# Recognition of Sgf29 by a designed minibinder

The target was the SGF29 C-terminal domain of the SAGA complex subunit Sgf29 from Schizosaccharomyces pombe.

Target sequence: NTVTFTPGMSVAFKLPYTRHNEGGDWIQCIIIKVTGEGAKQRFEVQDPEPDDDGNAGQIYKTTANHLIQIPAKGTPLPPISPKTNVLARYPETTTFYRAEVIRTLPDGSCKLRFEGEEEVGKETVVERHLVLEYNG

Starting binder sequence: SERRRELEREYEEVLKELKELLKELEEEVEKNPNIKEELLKEVEKLIKEVKELLKAGVPEHMTPPKLEVAQNKRKKRKRFIRQIKESQ

This is the structural model for those sequences.
């Protein structure tokens, strides 16, 4: 528990497996409220996407073990070794999916192979701050 | 699959809403010919794009990330329609 989660921080939030989010369990949210201290902290996170009616996005109550910080764009981050399994935000989505790192590009972005991609060997470039390391 | 058919129905609904919006805009242009020409062109462009998507169909093997991309584009188009109708 080395990350201090604060309001306004972008996080990947792990949805319960029974949600209808096929293939991706982690959605991008913003922390809007923190209560409690230490291991007892609770968080309210909000999906930044409005619903179909234009209303504010869903708010979820959760704990730290269901959150991974999404670094701000421009944060200095170490490169990730090839063949590392990661969570990465698929382009034009707000959901993080499992992927394997192929290599780091000169601009710092990651070339990845997303798990389950129907095109065999398809490689996708994702900005480094949207590639999250986890022990899986 | 069920999710693909649902997405196609949702896009059919967007197409219907865009056609209604186009009709409303055409009536306004008849009253004031110099108003909203760029908006009318944008709506016509979106109609063409949605028609092409529906003609090709949602690919049978669209992965979950690609389904999410298509849904996000649909949501953006619905927001656009709502914004224009509210400014009327």
């Amino acid at each position: 528990n080395t990350v201090t989660f604060t309001p306004g921080m972008s996080v990947a939030f792990k949805l319960p497996y029974t949600r209808h989010n096929e293939g991706g369990d982690w959605i991008q949210c913003i922390i809007i409220k923190v209560t409690g201290e230490g291991a007892k902290q609770r968080f309210e996170v909000q999906d930044p996407e409005p619903d179909d009616d234009g209303n504010a996005g869903q708010i979820y109550k959760t704990t730290a073990n269901h959150l991974i910080q999404i670094p701000a764009k421009g944060t200095p981050l170490p490169p990730i070794s090839p063949k590392t399994n990661v969570l990465a935000r698929y382009p034009e989505t707000t959901t993080f999916y499992r992927a394997e790192v192929i290599r780091t590009l000169p601009d710092g972005s990651c070339k990845l192979r997303f798990e389950g991609e129907e095109e065999v060997g398809k490689e996708t470039v994702v900005e480094r701050h949207l590639v999250l390391e986890y022990n899986g | 699959s069920e999710r693909r058919r649902e997405l196609e129905r949702e896009y059919e609904e967007v197409l219907k809403e865009l056609k209604e919006l186009l009709k409303e805009l055409e009536e306004e242009v008849e009253k004031n010919p110099n108003i909203k020409e760029e908006l009318l062109k944008e709506v016509e462009k979106l109609i063409k794009e949605v028609k092409e998507l529906l003609k090709a169909g949602v690919p049978e093997h669209m992965t979950p990330p690609k389904l999410e991309v298509a849904q996000n584009k649909r949501k953006k188009r619905k927001r656009f329609i709502r914004q224009i109708k509210e400014s009327q």

All structures and binding outcomes here were computed, and none was measured in an experiment.

## 1. Arg3 to Tyr

Changing Arg3 to Tyr in the binder's first helix left the variant about as likely to bind as the starting design, by the model. Arginine had rested against target Glu22 and formed a salt bridge with it, whereas the neutral tyrosine only grazed target His20. Binder residues 61 to 63 gained contacts with target Glu118, which may have offset the loss. The starting design remained the running best.

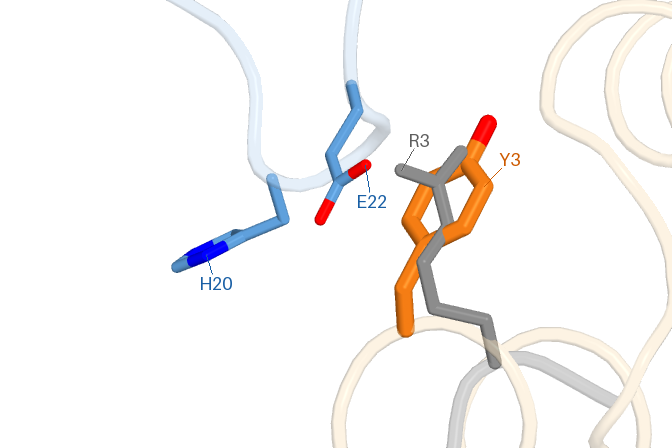
Arg3 to Tyr, with the old side chain in gray, the new one in orange, and target His20 and Glu22 in blue. In every panel, a dashed line is a polar contact in that particular model; some don't hold up in repeat predictions, and the text doesn't count them.

## 2. Pro65 to Val

With Pro65 to Val, early in the third helix, the model judged binding less likely. The proline ring had lain against target Tyr90 and Tyr97, and the variant could not be placed reliably on the target. Proline often pairs well with aromatic faces, and valine, though also nonpolar, may have fitted these two less closely. The edit was dropped.

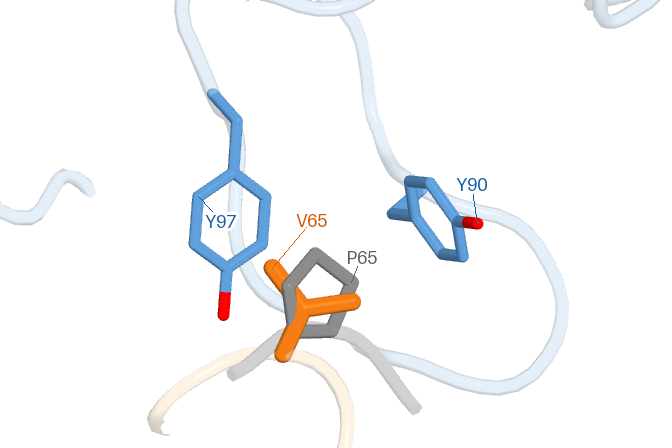
Pro65 to Val beside target Tyr90 and Tyr97.

## 3. Lys66 to Leu

The neighboring edit, Lys66 to Leu, lowered the predicted likelihood of binding. Lysine had formed a salt bridge with target Glu117, while also lying near the like charge of target Lys122. Leucine removed both attraction and repulsion, but without a dependable bound structure the cause of the decline stayed uncertain. Lysine was retained.

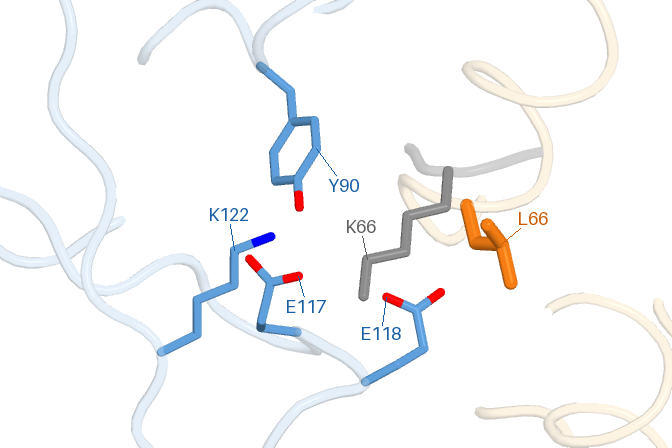
Lys66 to Leu with target Tyr90, Glu117, Glu118 and Lys122.

## 4. Lys66 to Tyr

A variant carrying Lys66 to Tyr was less likely to bind than the running best, by the model. An aromatic ring replaced the flexible, charged chain that had reached target Glu117, and no trustworthy arrangement of the complex emerged. Whether shape or charge mattered here could not be told, and the edit was set aside.

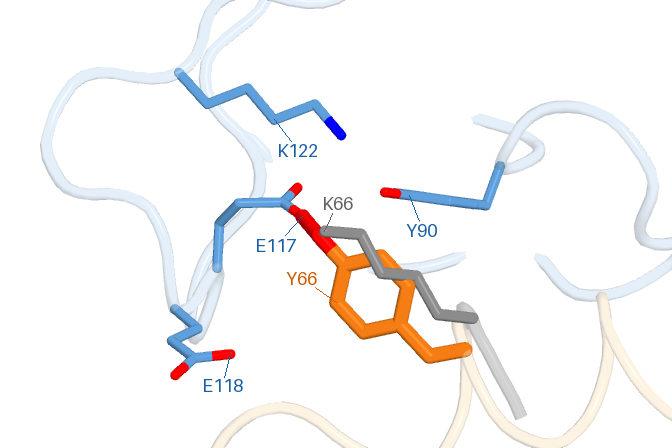
Lys66 to Tyr with target Tyr90, Glu117, Glu118 and Lys122.

## 5. Pro65 to Ile and Lys66 to Arg

Combining Pro65 to Ile with Lys66 to Arg made little difference to the modeled likelihood of binding. The binder shifted, with isoleucine still lying against target Tyr90 and Tyr97, and arginine pairing with target Glu118 where lysine had paired with Glu117.

Proline was therefore replaceable in this setting. Isoleucine may have covered the rings better than the smaller valine, or arginine may have compensated for it. Neither edit was carried forward.

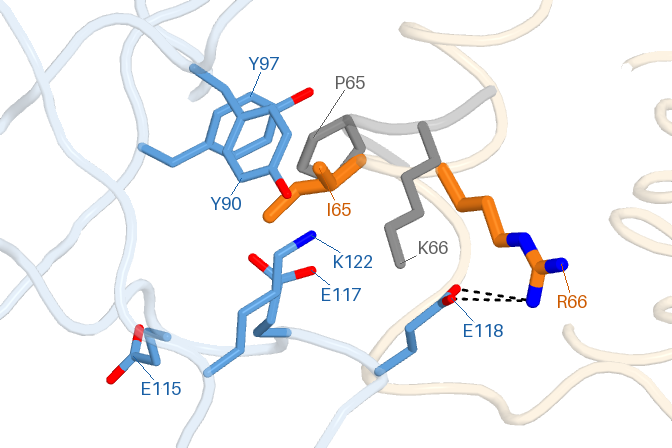
Pro65 to Ile and Lys66 to Arg among target Tyr90, Tyr97, Glu115, Glu117, Glu118 and Lys122.

## 6. Glu68 to Leu and Val69 to His

Glu68 to Leu and Val69 to His, both in the third helix, together made binding less likely in the model. Glutamate had leaned on target Thr93 and hydrogen-bonded to the target's Thr95, Tyr97 and Thr94 backbone, while valine had touched target Glu92. The variant had no reliable placement. Leucine's side chain cannot form those hydrogen bonds, a plausible cost, but the bulkier histidine could also have contributed. Both edits were discarded.

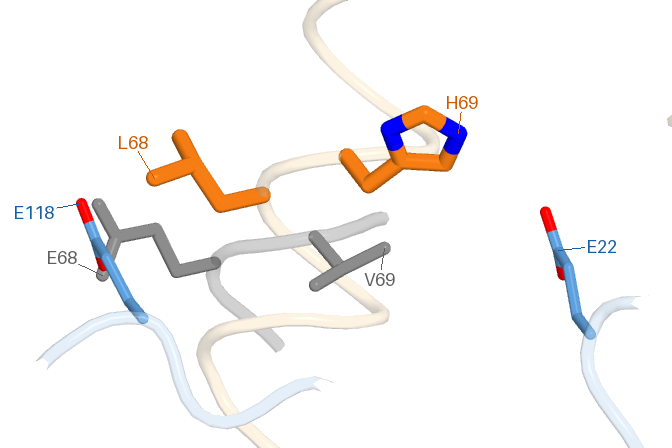
Glu68 to Leu and Val69 to His, with the old binder laid onto the new pose and target Glu22 and Glu118 drawn.

## 7. Lys66 to Val and Lys75 to Arg

The model rated the pairing of Lys66 to Val and Lys75 to Arg less likely to bind. Binder Lys66 had bridged to target Glu117, while Lys75, farther along the third helix, had only brushed target Asp52. Valine was the greater chemical departure, being uncharged and poorly suited to helices, but the complex was too uncertain to implicate either edit. The running best was unchanged.

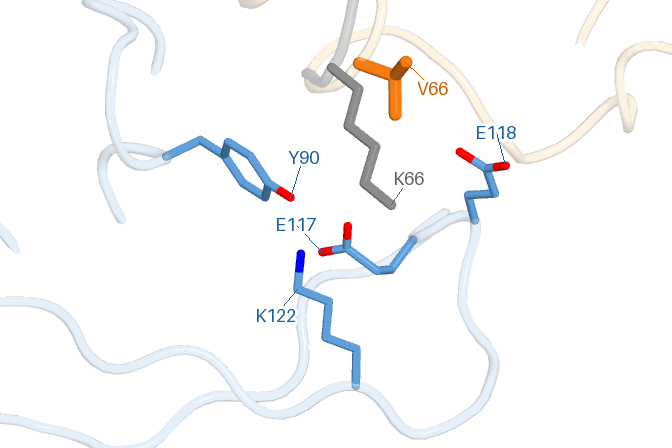
Lys66 to Val near target Tyr90, Glu117, Glu118 and Lys122.

## 8. Lys66 to Met

After Lys66 to Met, the predicted chance of binding was about the same. Methionine gave up the salt bridge to target Glu117 and found no lasting partner, while binder His61 gained packing and a hydrogen bond with target Glu118. The bridge thus appeared dispensable, so lost charge alone could not explain the results with leucine and tyrosine. An unbranched, flexible chain may have been easier to accommodate. The edit was not kept.

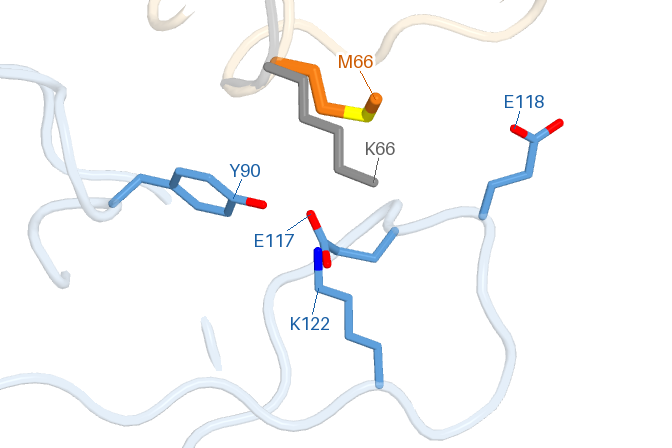
Lys66 to Met near target Tyr90, Glu117, Glu118 and Lys122.

## 9. Arg77 to Gln

Arg77 to Gln, in the third helix, gave a variant slightly more likely to bind, by the model. Neither side chain held a persistent contact with the target. The binder shifted, bringing its Met62 against target Glu115 and Gly116, while its Thr63 and Pro64 lost their packing on target Glu118 and Glu22, respectively. The contacts offered no direct explanation for the small gain. This variant became the running best.

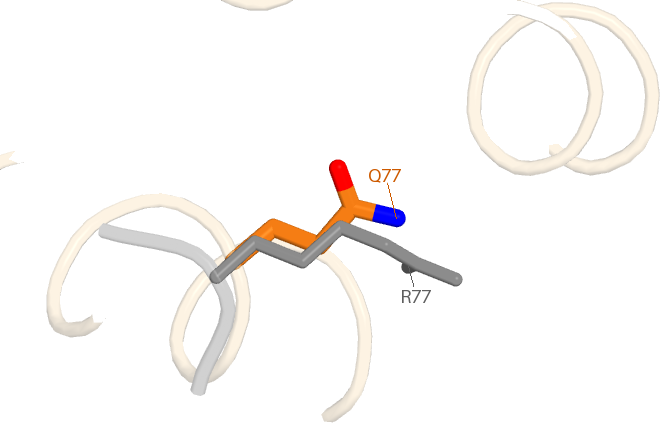
Arg77 to Gln, with no target residue close enough to be drawn.

## 10. Leu53 to Tyr and Val69 to Asp

Leu53 to Tyr in the second helix, together with Val69 to Asp in the third, reduced the computed likelihood of binding. Leucine had rested on target Glu118, a contact that tyrosine did not maintain. Valine had fitted against target Tyr90 and Glu92, whereas aspartate set a negative charge beside that same glutamate. Binder Lys66 also lost its bridge to target Glu117. Repulsion and lost packing were both plausible causes, and neither edit was kept.

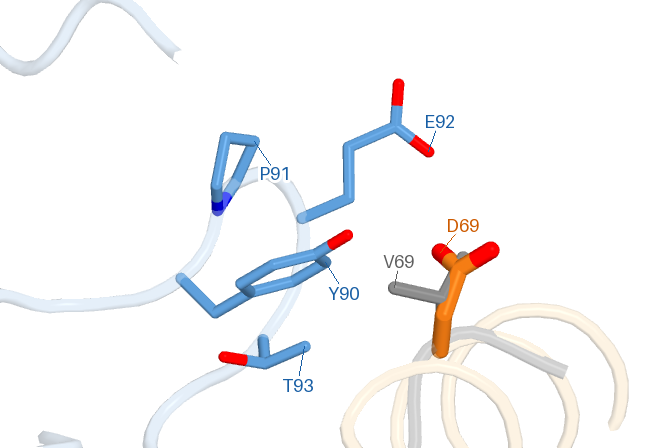
Val69 to Asp beside target Tyr90, Pro91, Glu92 and Thr93.

## 11. Lys66 to Tyr and Gln77 to Tyr

With Lys66 to Tyr and Gln77 to Tyr, the model found binding about as likely as for the running best. Binder Tyr66 lay against target Tyr90 and replaced the salt bridge to target Glu117 with a hydrogen bond, while position 77 still had no regular partner. Since Tyr66 had been unfavorable in the starting design, its effect seemed to depend on the rest of the binder. The running best kept Lys66 and Gln77.

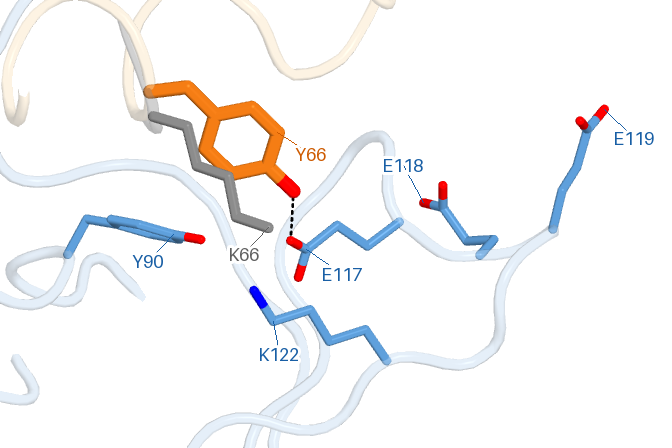
Lys66 to Tyr among target Tyr90, Glu117, Glu118, Glu119 and Lys122.

## 12. Lys66 to Arg and Glu68 to Ser

Lys66 to Arg and Glu68 to Ser jointly made the design more likely to bind, according to the model. Arginine gave up lysine's bridge to target Glu117 and only skimmed Glu118. Serine preserved the contact with target Thr93 and the hydrogen bond to Tyr97, but lost those to Thr94 and Thr95.

Elsewhere, binder Thr63 gained hydrogen bonds to target Asp25 and, through its own backbone, to target Tyr97, and binder Val69 met target Thr93. These adjustments may have outweighed the losses, though neither edit could be credited alone. Both entered the running best alongside Gln77.

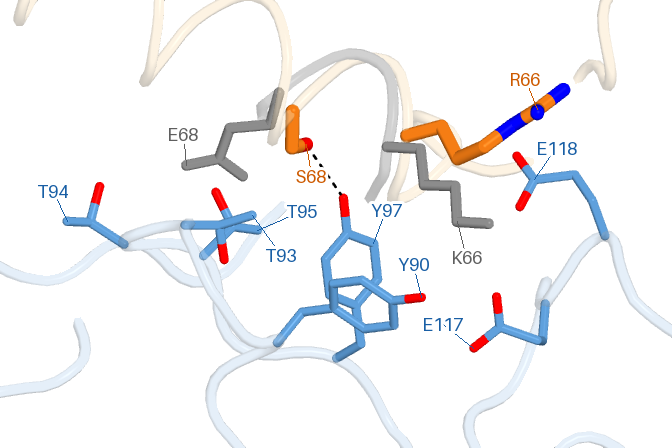
Glu68 to Ser and Lys66 to Arg with target Tyr90, Thr93, Thr94, Thr95, Tyr97, Glu117 and Glu118.

## 13. Val14 to Ile and Arg66 to Lys

Val14 to Ile in the first helix, paired with Arg66 to Lys, left the predicted likelihood of binding essentially level. Position 14 made no sustained target contact with either residue. Lysine formed a salt bridge with target Glu118, and binder Arg3 gained hydrogen bonds to the backbone of target Arg19 and His20. The added contacts brought no evident benefit, perhaps because polar groups must shed water in order to pair. The running best stood.

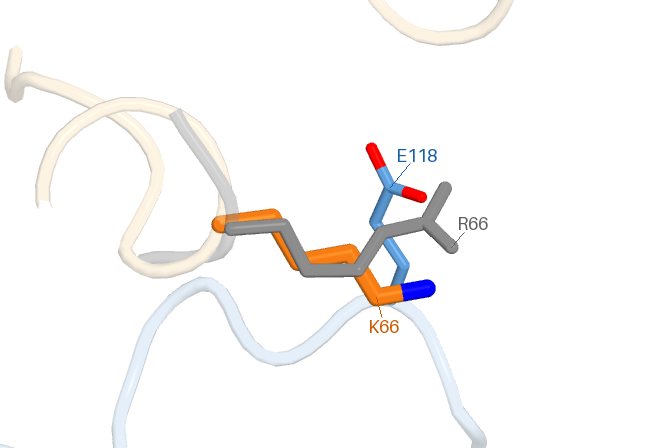
Arg66 to Lys beside target Glu118.

## 14. Leu54 to Ile and Ser68 to Glu

The variant with Leu54 to Ile and Ser68 to Glu was far more likely to bind, by the model. Glutamate kept serine's contacts with target Thr93 and Tyr97 and recovered the hydrogen bonds to target Thr95 and the Thr94 backbone. Its longer reach and two acceptor oxygens probably suited this cluster of donors. Position 54, in the second helix, had no stable target contact before or after.

The binder also shifted: its Arg4 and His61 engaged target Glu118, its Met62 lost packing, and its Glu49 approached the like charge of target Glu92. Because glutamate merely restored bonds present in earlier designs, those bonds alone seemed insufficient to explain so large a gain. Isoleucine may have adjusted the packing between helices, or Glu68 may have worked better alongside Arg66. Both edits were carried forward.

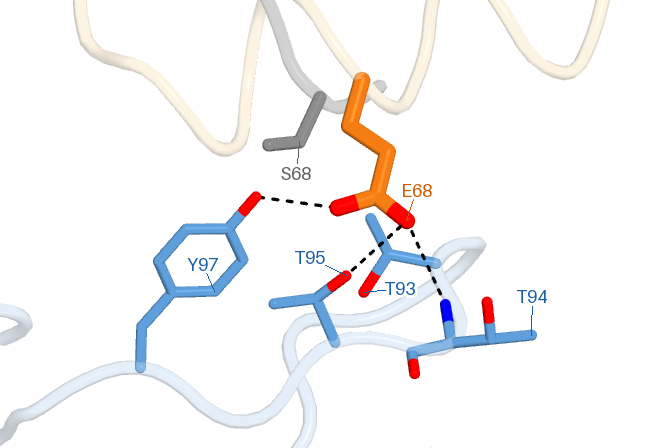
Ser68 to Glu with target Thr93, Thr94, Thr95 and Tyr97.

## 15. Pro65 to Val and Asn72 to Arg

Pro65 to Val with Asn72 to Arg made binding far less likely in the model. Proline had sat against target Tyr90 and Tyr97, and asparagine, two turns along the helix, had hydrogen-bonded to the backbone of target Glu92. No convincing bound arrangement remained. Valine had already been unfavorable alone, so any further cost of the long arginine was unresolved. Both edits were dropped.

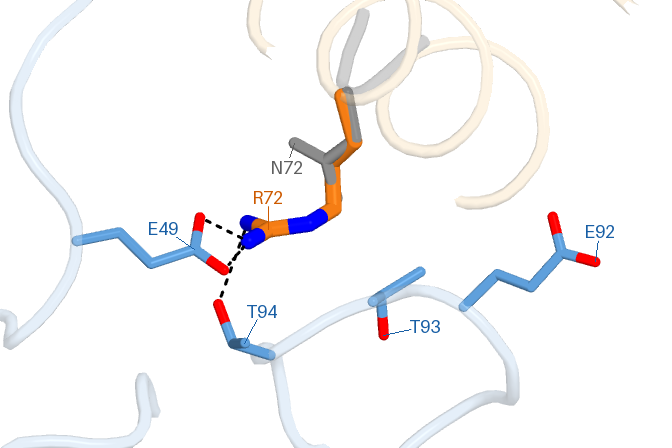
Asn72 to Arg near target Glu49, Glu92, Thr93 and Thr94.

## 16. Thr63 to His

Thr63 to His, in the loop before the third helix, sharply lowered the modeled likelihood of binding. Threonine had made only glancing contact with target Gly116 and Glu117. Histidine lay against target Tyr97 and hydrogen-bonded to target Asp25 and Arg98, but binder Arg4 and His61 lost their hold on target Glu118. The larger side chain may have won its local contacts at the expense of the wider interface. Threonine stayed.

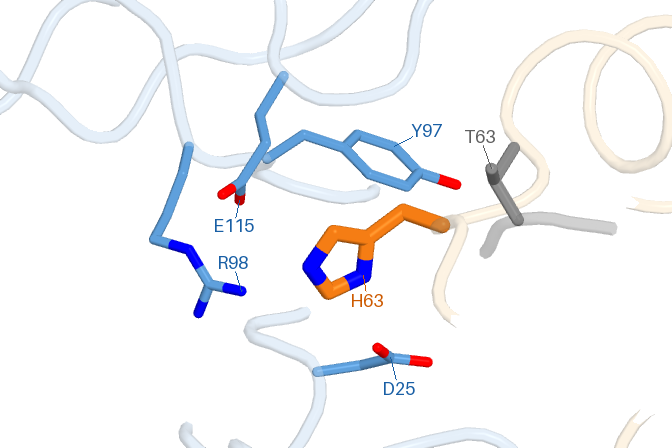
Thr63 to His, with the old binder laid onto the new pose and target Asp25, Tyr97, Arg98 and Glu115 drawn.

## 17. His61 to Leu and Thr63 to Pro

The loop edits His61 to Leu and Thr63 to Pro produced a variant that the model considered far less likely to bind. Histidine had rested on target Glu118 and Glu119, whereas leucine only brushed target Arg19, His20 and Glu115. Proline settled against target Arg19, in place of threonine's light contact with target Gly116 and Glu117.

The binder moved, and its Arg4 and Arg66 lost their salt bridges to target Glu118 and Glu117, respectively. A less polar, stiffer loop may have matched this acidic stretch poorly, although the two edits were not separated. Neither was kept.

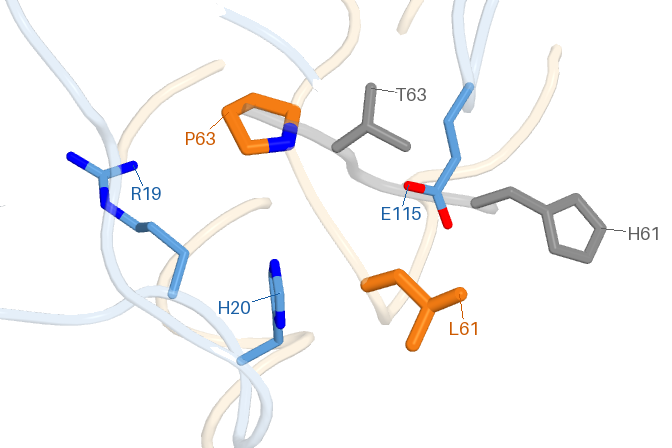
His61 to Leu and Thr63 to Pro, with the old binder laid onto the new pose and target Arg19, His20 and Glu115 drawn.

## The resulting design and the target's preferences

The best design overall was variant 14, which the model rated far more likely to bind than the start. It carried Leu54 to Ile, Lys66 to Arg and Arg77 to Gln, with the original glutamate back at position 68, and its interface was predicted with confidence.

Final sequence: SERRRELEREYEEVLKELKELLKELEEEVEKNPNIKEELLKEVEKLIKEVKELIKAGVPEHMTPPRLEVAQNKRKKQKRFIRQIKESQ

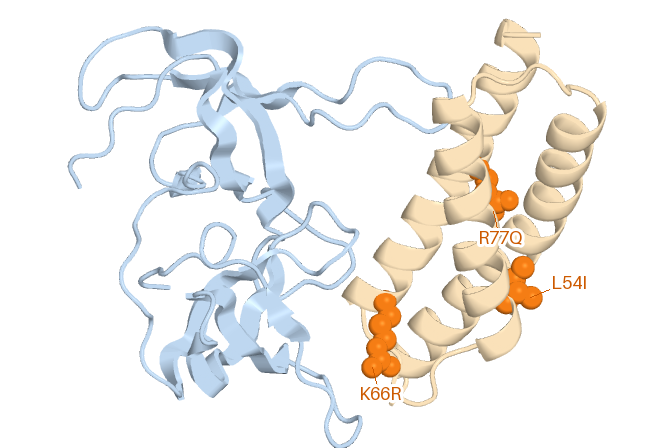
The whole final complex, with the target in pale blue, the binder in pale orange, and side chains that differ from the start as orange spheres.

The predictions favored an interface carried by the binder's third helix. Nonpolar Pro65 met target Tyr90 and Tyr97, and compact Val69 met target Tyr90 and Glu92. Binder Glu68 supplied hydrogen-bond acceptors for the target's Thr94 backbone, Thr95 and Tyr97, while the polar Asn72 bonded to the backbone of target Glu92.

Around this center, positive side chains matched the target's acidic loops. Binder Arg66 paired with target Glu117 and Glu119, and binder Arg4, Lys73, Lys78 and Arg79 with target Glu118, Glu92, Asp52 and Glu49, respectively. Of these binder positions only 66 was varied, and it accepted long, flexible side chains most consistently.

The predictions argued against valine at binder position 65, leucine at 66 and histidine at 63. With less certainty, since the edits came in pairs, they also disfavored leucine at 68, aspartate at 69, and a loop carrying Leu61 and Pro63. They favored keeping His61 and Thr63 beside the target's acidic loop, in a design whose Ile54 and Gln77 could have contributed only indirectly.